Biochemist: This site mixes aromatic and aliphatic side chains with charged ones, across helices, strands and loops. How does a nanobody cover the greasy parts without stranding a charge? The target is a SnoaL-like domain from Candidatus Nitrosocosmicus franklandus.

Target sequence: MARDYLSDNFSYVSPVNSFDNPESYLKYFERQYQIRGLTKLDFKKVFTEEKDVCILQEYDSQIMCFWIKVDDNEKINSIRAILDPRPFMQPK

Starting nanobody: QVQLVESGGGLVQPRGSLRLSCAASGFTRLIFLMSWYRQAPGKEREMVSTIFFVGLFANYSDSVKGRFTISRDNAKNTVYLHMNSLKPEDTAVYYCNAHGIRSLPWGQGTQVTVSS

In silico complex, binder last:
Amino acid sequence: MARDYLSDNFSYVSPVNSFDNPESYLKYFERQYQIRGLTKLDFKKVFTEEKDVCILQEYDSQIMCFWIKVDDNEKINSIRAILDPRPFMQPK
Amino acid sequence: QVQLVESGGGLVQPRGSLRLSCAASGFTRLIFLMSWYRQAPGKEREMVSTIFFVGLFANYSDSVKGRFTISRDNAKNTVYLHMNSLKPEDTAVYYCNAHGIRSLPWGQGTQVTVSS
């Protein structure tokens, strides 16, 4: 189960949304999985150093990075999604 | 020392099925992402399927979509590739690759041969 990978104080942050607990994060991404858009993720590269993992991926022609941090209990403590939000924000 | 071990390959007839296994010996549950690749003689290694353990989703190359399924057995720390409706063009050595807190070297691979 994905919950077993997450610490109790897990957080997720992106320029678009954030979650301060594992349950909210999983509920959101379970719903996104039911939407066909998630099957369009294209994993490009994975970089790992000690307790940091960056997953480079592409969705809808945009490059994104998931920066994952692992805690001392071998649980994921945080994910920061790094992406350019400007395509989703049209000022003119 | 942590190693990836692929198994389950073999010789099958067209439209047959196989289940490949990838096990990480001695490794913890800190594998976040597992991929299957394949390489036919004289060709470049190509991605077949990827599973992301935290995001509850999987990706497939167009050539195998609808025929192959990637899955995980958490109890055995093993990832499977269920291959159905096999074609001669699926003949290749299949490799698994894993990413997590530590990078793992490629395994030896497992040969899949679909008779023509």

Structural biologist: Every structure and outcome here comes from a prediction model, with nothing measured in a lab. Each design is compared with the parent, the best binder so far. Numbering is sequential along each chain, without an antibody scheme.

Biochemist: Take T28I with R29P in CDR1. Binder Thr28 grazes target Glu74, and binder Arg29 sits near a like charge, target Lys75.

Structural biologist: The pair is predicted to weaken binding, so the parent stays. The nanobody cannot be placed reliably. Proline may distort the loop, but the two substitutions cannot be separated.

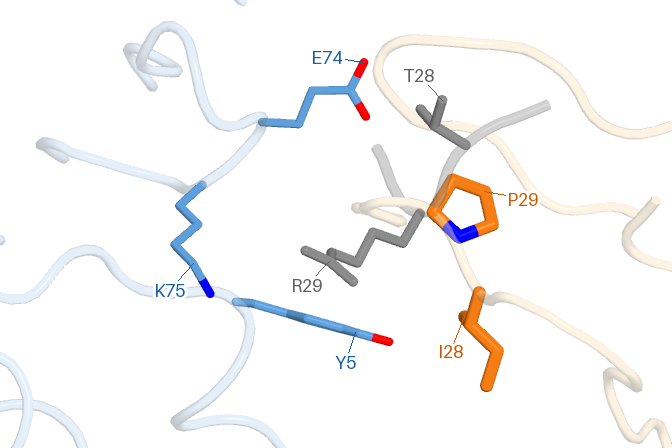
T28I and R29P near target Tyr5, Glu74 and Lys75, with old side chains gray, new ones orange and target residues blue. Only one of the repeated predictions is pictured each time, with dashes for its possible hydrogen bonds; a bond that most other predictions lack is treated as absent in the text.

Biochemist: What about L56W in CDR2, where the leucine touches only target Glu30?

Structural biologist: That is predicted to strengthen binding and becomes the parent. Trp56 reaches target Ala2, Leu26, Phe29, Glu30 and Tyr33. The broad ring probably covers helical surface that leucine leaves exposed.

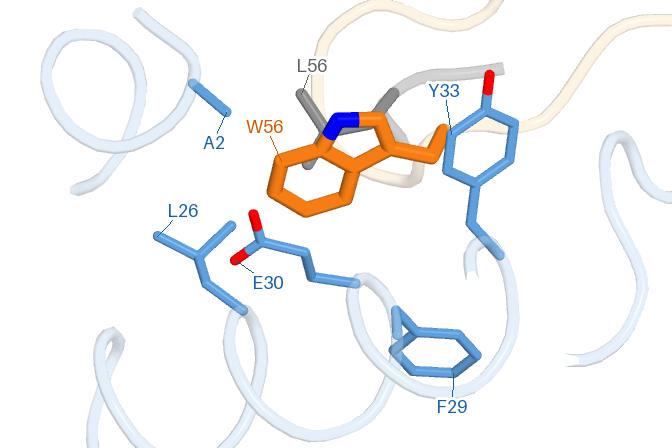
L56W with target Ala2, Leu26, Phe29, Glu30 and Tyr33.

Biochemist: And W56E, putting an acid against that helical patch?

Structural biologist: Predicted binding weakens, and tryptophan stays. Glu56 hydrogen-bonds to the backbone of target Ala2 but gives up the rest of the patch. A carboxylate likely suits neither the nonpolar surface nor target Glu30.

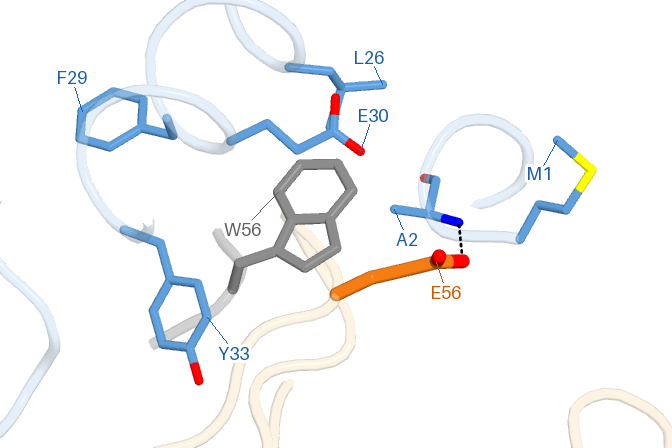
W56E with target Ala2, Leu26, Phe29, Glu30 and Tyr33.

Biochemist: Binder Asn59, in CDR2, lies against target Leu41 and Asp42. What does N59R do?

Structural biologist: It is predicted to weaken binding sharply and is dropped. No dependable arrangement emerges. A neighbouring aspartate might seem inviting, but arginine may be too long for this spot.

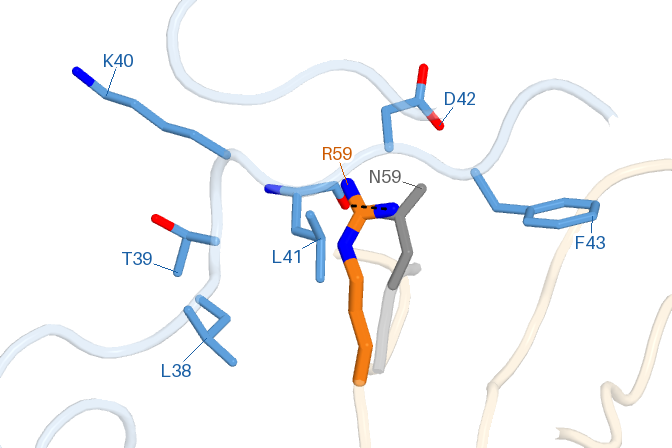
N59R with target Lys40, Leu41, Asp42 and Phe43.

Biochemist: Then V54Y in CDR2? The valine touches target Tyr5 and Ile76, and its backbone hydrogen-bonds to target Tyr25.

Structural biologist: The prediction is stronger binding, so Tyr54 joins Trp56 in the parent. It rests against target Ala2, Tyr25 and Leu26, with a hydrogen bond to Tyr25, while binder Phe53 gains contact with target Ile76. The ring plausibly fills space beside the helix while keeping a polar link.

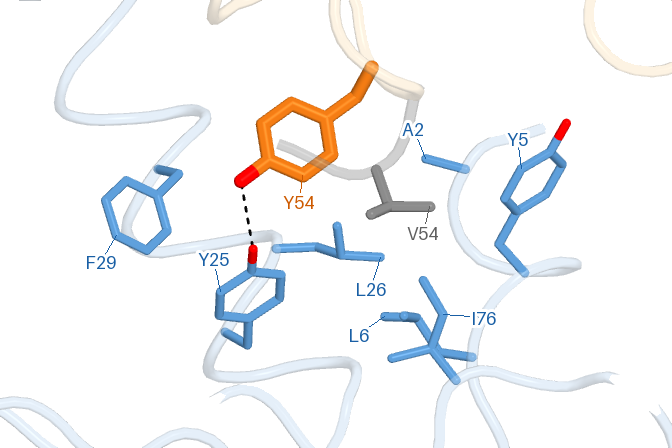
V54Y with target Ala2, Tyr5, Tyr25, Leu26 and Ile76.

Biochemist: Consider L30R with F32L in CDR1. Binder Leu30 contacts target Tyr5, Val70 and Ile76, and binder Phe32 covers target Val53, Ile55, Ile68 and Ile76.

Structural biologist: Together they are predicted to weaken binding greatly, and the parent stands. Arg30 leaves its nonpolar partners for a salt bridge with target Glu74, and Leu32 keeps only target Val53 and Ile76. Lost hydrophobic contact is the likely cost, though this design cannot apportion it.

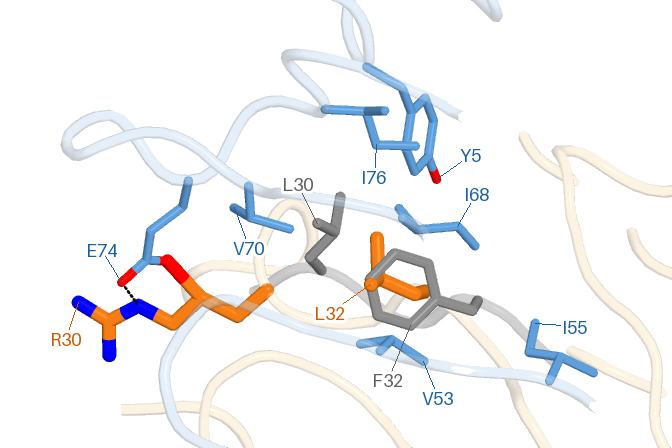
L30R and F32L with target Tyr5, Val53, Ile55, Ile68, Val70, Glu74 and Ile76.

Biochemist: And L30R alone, replacing the leucine against target Tyr5, Val70 and Ile76?

Structural biologist: Predicted binding is again far weaker, so leucine stays. Arg30 pairs with target Glu74, the nanobody shifts, and binder Phe52 loses target Phe43. The salt bridge apparently cannot repay the lost packing. Arginine is enough for a large loss, which leaves F32L unjudged.

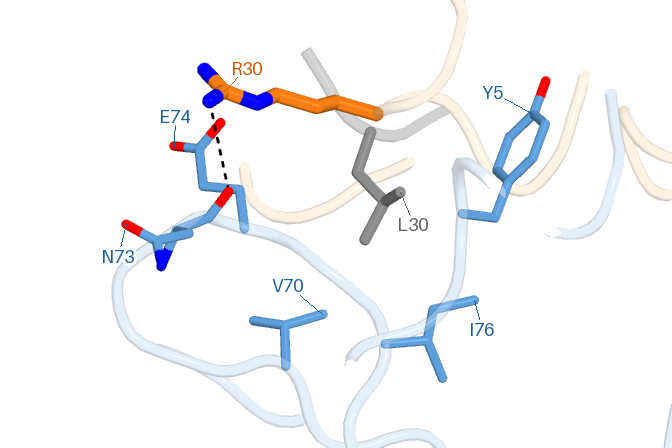
L30R with target Tyr5, Val70, Glu74 and Ile76.

Biochemist: What about L104Y? That CDR3 leucine has no lasting contact with the target.

Structural biologist: It is predicted to weaken binding substantially and is not kept. Tyr104 finds no steady partner either. Elsewhere, binder Leu33 loses target Ile55 and binder Phe52 loses target Phe66. The effect may be indirect, as the local contacts do not explain it.

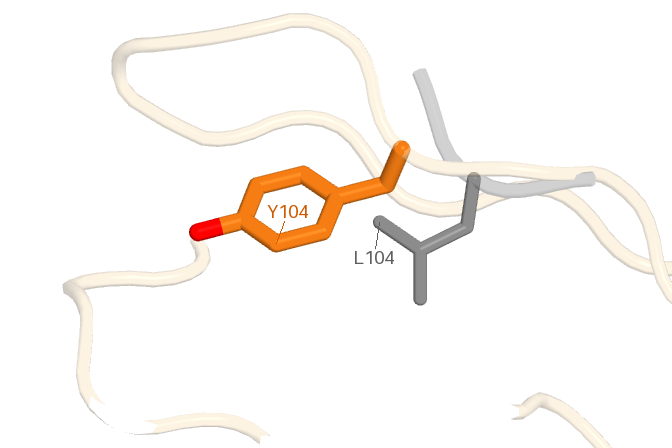
L104Y, with no target residue close enough to be drawn.

Biochemist: Suppose L104Y comes with H99L, also in CDR3, where the histidine touches target Val46.

Structural biologist: The parent stays, because predicted binding weakens severely. The complex is too uncertain to read contacts from. Since L104Y alone already costs a lot, this says little about histidine.

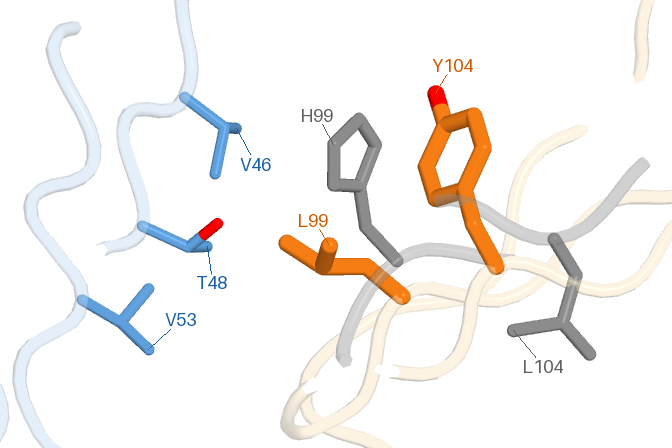
H99L and L104Y, with target Val46, Thr48 and Val53.

Biochemist: How about N59K? In this parent the asparagine touches target Lys40, Leu41 and Asp42.

Structural biologist: Lysine is predicted to weaken binding markedly and is discarded. As with arginine, no reliable placement results. Both are long and positive, so crowding or repulsion from target Lys40 could be responsible.

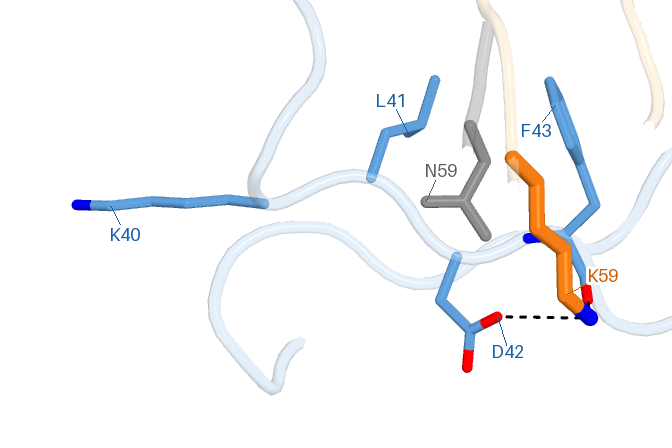
N59K with target Lys40, Leu41, Asp42 and Phe43.

Biochemist: Take F52L with W56L in CDR2. Binder Phe52 touches target Phe43 and Phe66. Binder Trp56 covers target Leu26, Phe29, Glu30 and Tyr33, with a backbone hydrogen bond to target Thr39.

Structural biologist: Much weaker binding is predicted, so both rings stay. The nanobody moves, leaving Leu52 with only target Phe43 and Leu56 with only target Ala2. Smaller side chains probably underfill both sites. That fits the earlier preference for tryptophan at 56, but F52L's share is unknown.

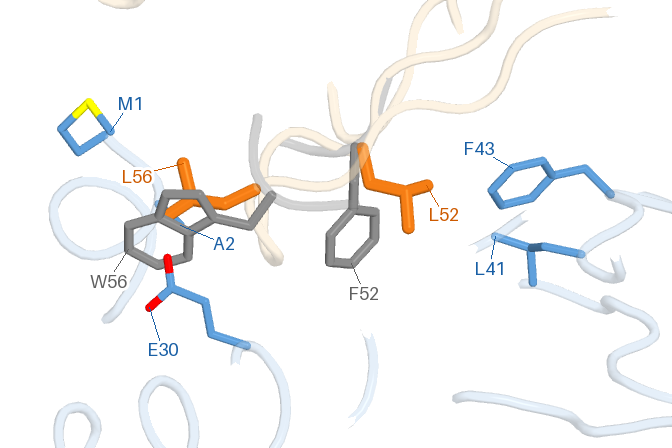
F52L and W56L, with the old binder laid onto the new pose, near target Ala2, Glu30, Leu41 and Phe43.

Biochemist: And F32W with F57L? Binder Phe32 covers target Val53, Ile55, Ile68 and Ile76, while Phe57 in CDR2 meets target Phe29, Thr39, Leu41 and Phe66.

Structural biologist: This combination is predicted to weaken binding heavily and is set aside. No trustworthy geometry comes out. Tryptophan could crowd one site, or leucine could underfill the other.

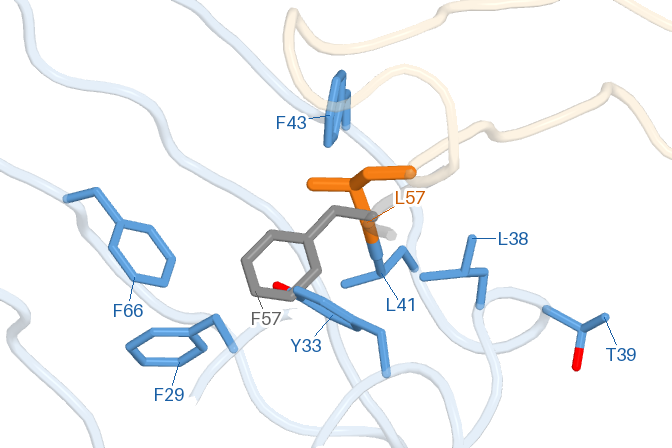
F57L with target Phe29, Thr39, Leu41 and Phe66.

Biochemist: What of F32L with W56F? The phenylalanine has those same four aliphatic partners, and the tryptophan spans target Leu26, Phe29, Glu30 and Tyr33.

Structural biologist: They are predicted to strengthen binding, and both enter the parent. Leu32 keeps all four partners. Phe56 retains target Phe29, Glu30 and Tyr33, plus the backbone bond to target Thr39. Binder Phe52 gains target Ile68, binder Phe53 gains target Ile79, and binder Tyr54 hydrogen-bonds to the backbone of target Leu26. Trimming bulk may let the loops settle closer, though neither substitution can take the credit alone.

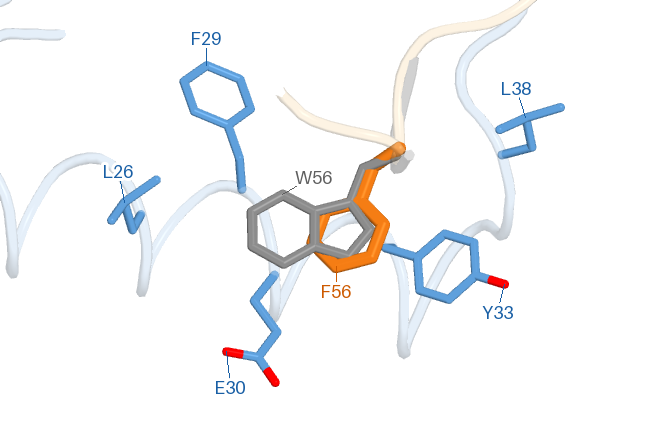
W56F with target Leu26, Phe29, Glu30 and Tyr33.

Biochemist: F57Y adds just a hydroxyl to a ring touching target Phe29, Thr39 and Leu41. What happens?

Structural biologist: Predicted binding weakens dramatically, and phenylalanine stays. Tyr57 keeps only target Leu41, while binder Phe52 loses target Phe66 and Ile68. The hydroxyl may lack room or a polar partner, displacing the ring and its neighbours.

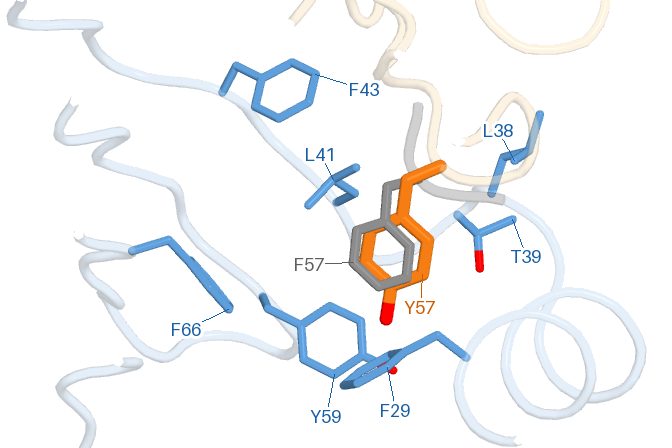
F57Y with target Phe29, Thr39, Leu41 and Phe66.

Biochemist: How does this parent take L30R with L104Y? Binder Leu30 still touches target Tyr5, Val70 and Ile76, and binder Leu104 has no steady partner.

Structural biologist: The pair is predicted to weaken binding greatly and is not carried forward. The nanobody shifts, and Arg30 lies against target Glu74, close to the like charge of target Lys75. Tyr104 stays unengaged. Lost packing at 30 probably contributes again, but both substitutions have been costly alone.

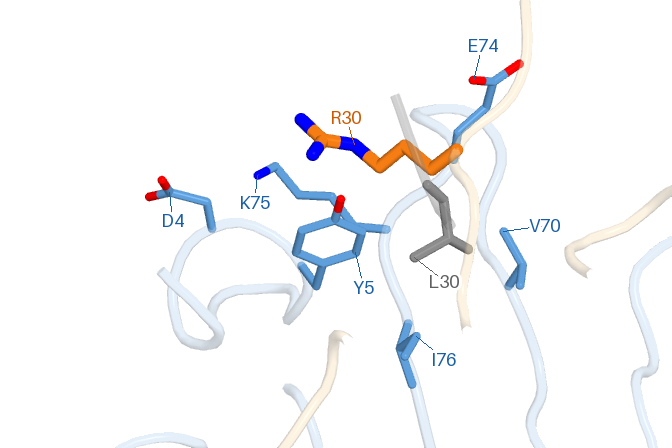
L30R with target Tyr5, Val70, Glu74, Lys75 and Ile76.

Biochemist: And F53L in CDR2? That ring contacts target Ala2, Tyr5, Leu6, Ile76 and Ile79.

Structural biologist: Weaker binding is predicted, so the parent holds. Leu53 makes no sustained contact, and binder Tyr54 loses its packing against target Tyr25 and Leu26. Leucine seems too short to span the site, and the ring may also help position its neighbour.

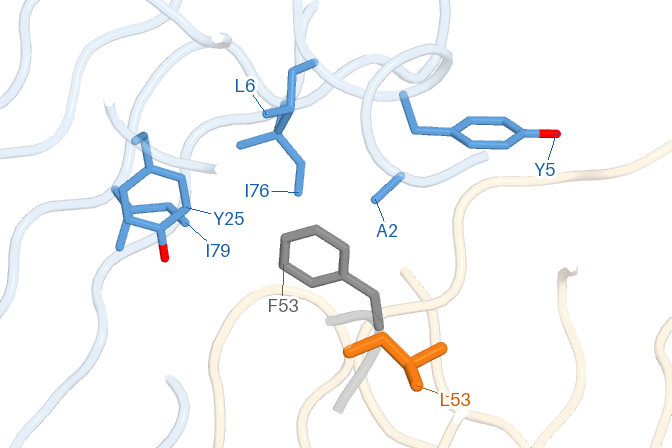
F53L with target Ala2, Tyr5, Leu6, Ile76 and Ile79.

Biochemist: What does L104Y alone do in this parent, where the leucine still has no regular target contact?

Structural biologist: It is predicted to weaken binding, though less severely than before, and leucine stays. Tyr104 only brushes target Thr48, and binder Ile101 loses its backbone hydrogen bond to that residue. A disturbed CDR3 could underlie both results, but that is uncertain.

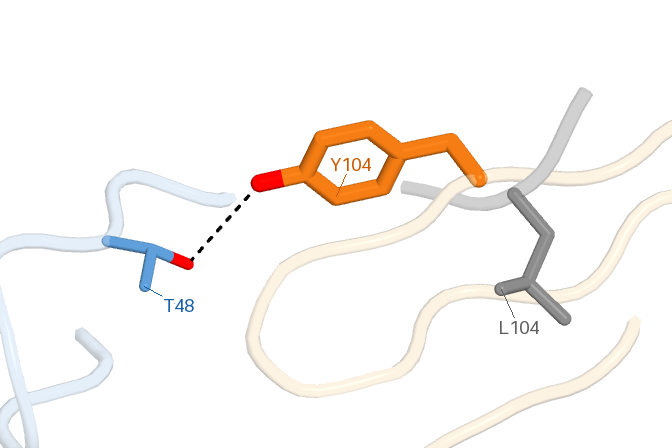
L104Y with target Thr48.

Biochemist: Which design comes out best overall?

Structural biologist: The one carrying F32L, V54Y and L56F relative to the start. It is predicted to bind far more strongly than the starting nanobody, although confidence in its modelled interface is only moderate.

Final nanobody: QVQLVESGGGLVQPRGSLRLSCAASGFTRLILLMSWYRQAPGKEREMVSTIFFYGFFANYSDSVKGRFTISRDNAKNTVYLHMNSLKPEDTAVYYCNAHGIRSLPWGQGTQVTVSS

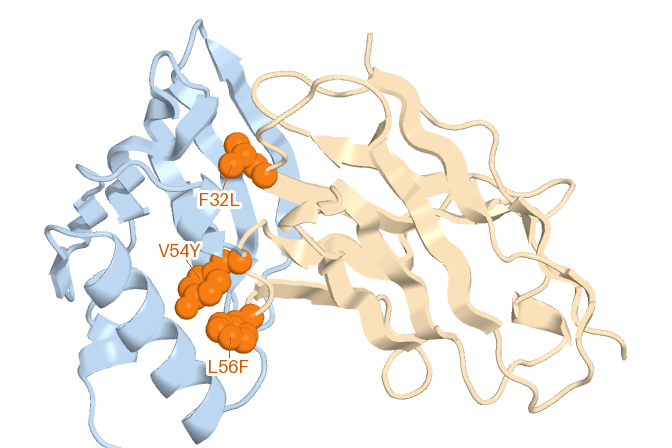
The whole final complex, with the target pale blue, the binder pale orange and side chains that differ from the start as orange spheres.

Biochemist: So what does this target want from a binder?

Structural biologist: The predictions favor a fitted hydrophobic surface, led by aromatic rings in CDR2. Binder Phe52 covers the target's strands around Phe43 and Phe66, and binder Phe53 bridges target Tyr5 and Ile79. Tyrosine at 54 offers packing and a hydrogen bond near target Tyr25 and Leu26. Position 56 suits an aromatic ring against target Phe29 and Tyr33, while 57 prefers phenylalanine, without a hydroxyl, beside target Leu41. Backbone hydrogen bonds from binder Phe56 and Ala58 to target Thr39, and from Ala58 to target Leu41, accompany that packing.

In CDR1, the predictions favor leucine at 30 against target Val70 and Ile76, and leucine at 32 over the aliphatic strand residues, at least alongside binder Phe56. They disfavor arginine at 30, even with a salt bridge, as well as glutamate at 56, leucine at 53, long positive side chains in place of binder Asn59, and tyrosine at 104.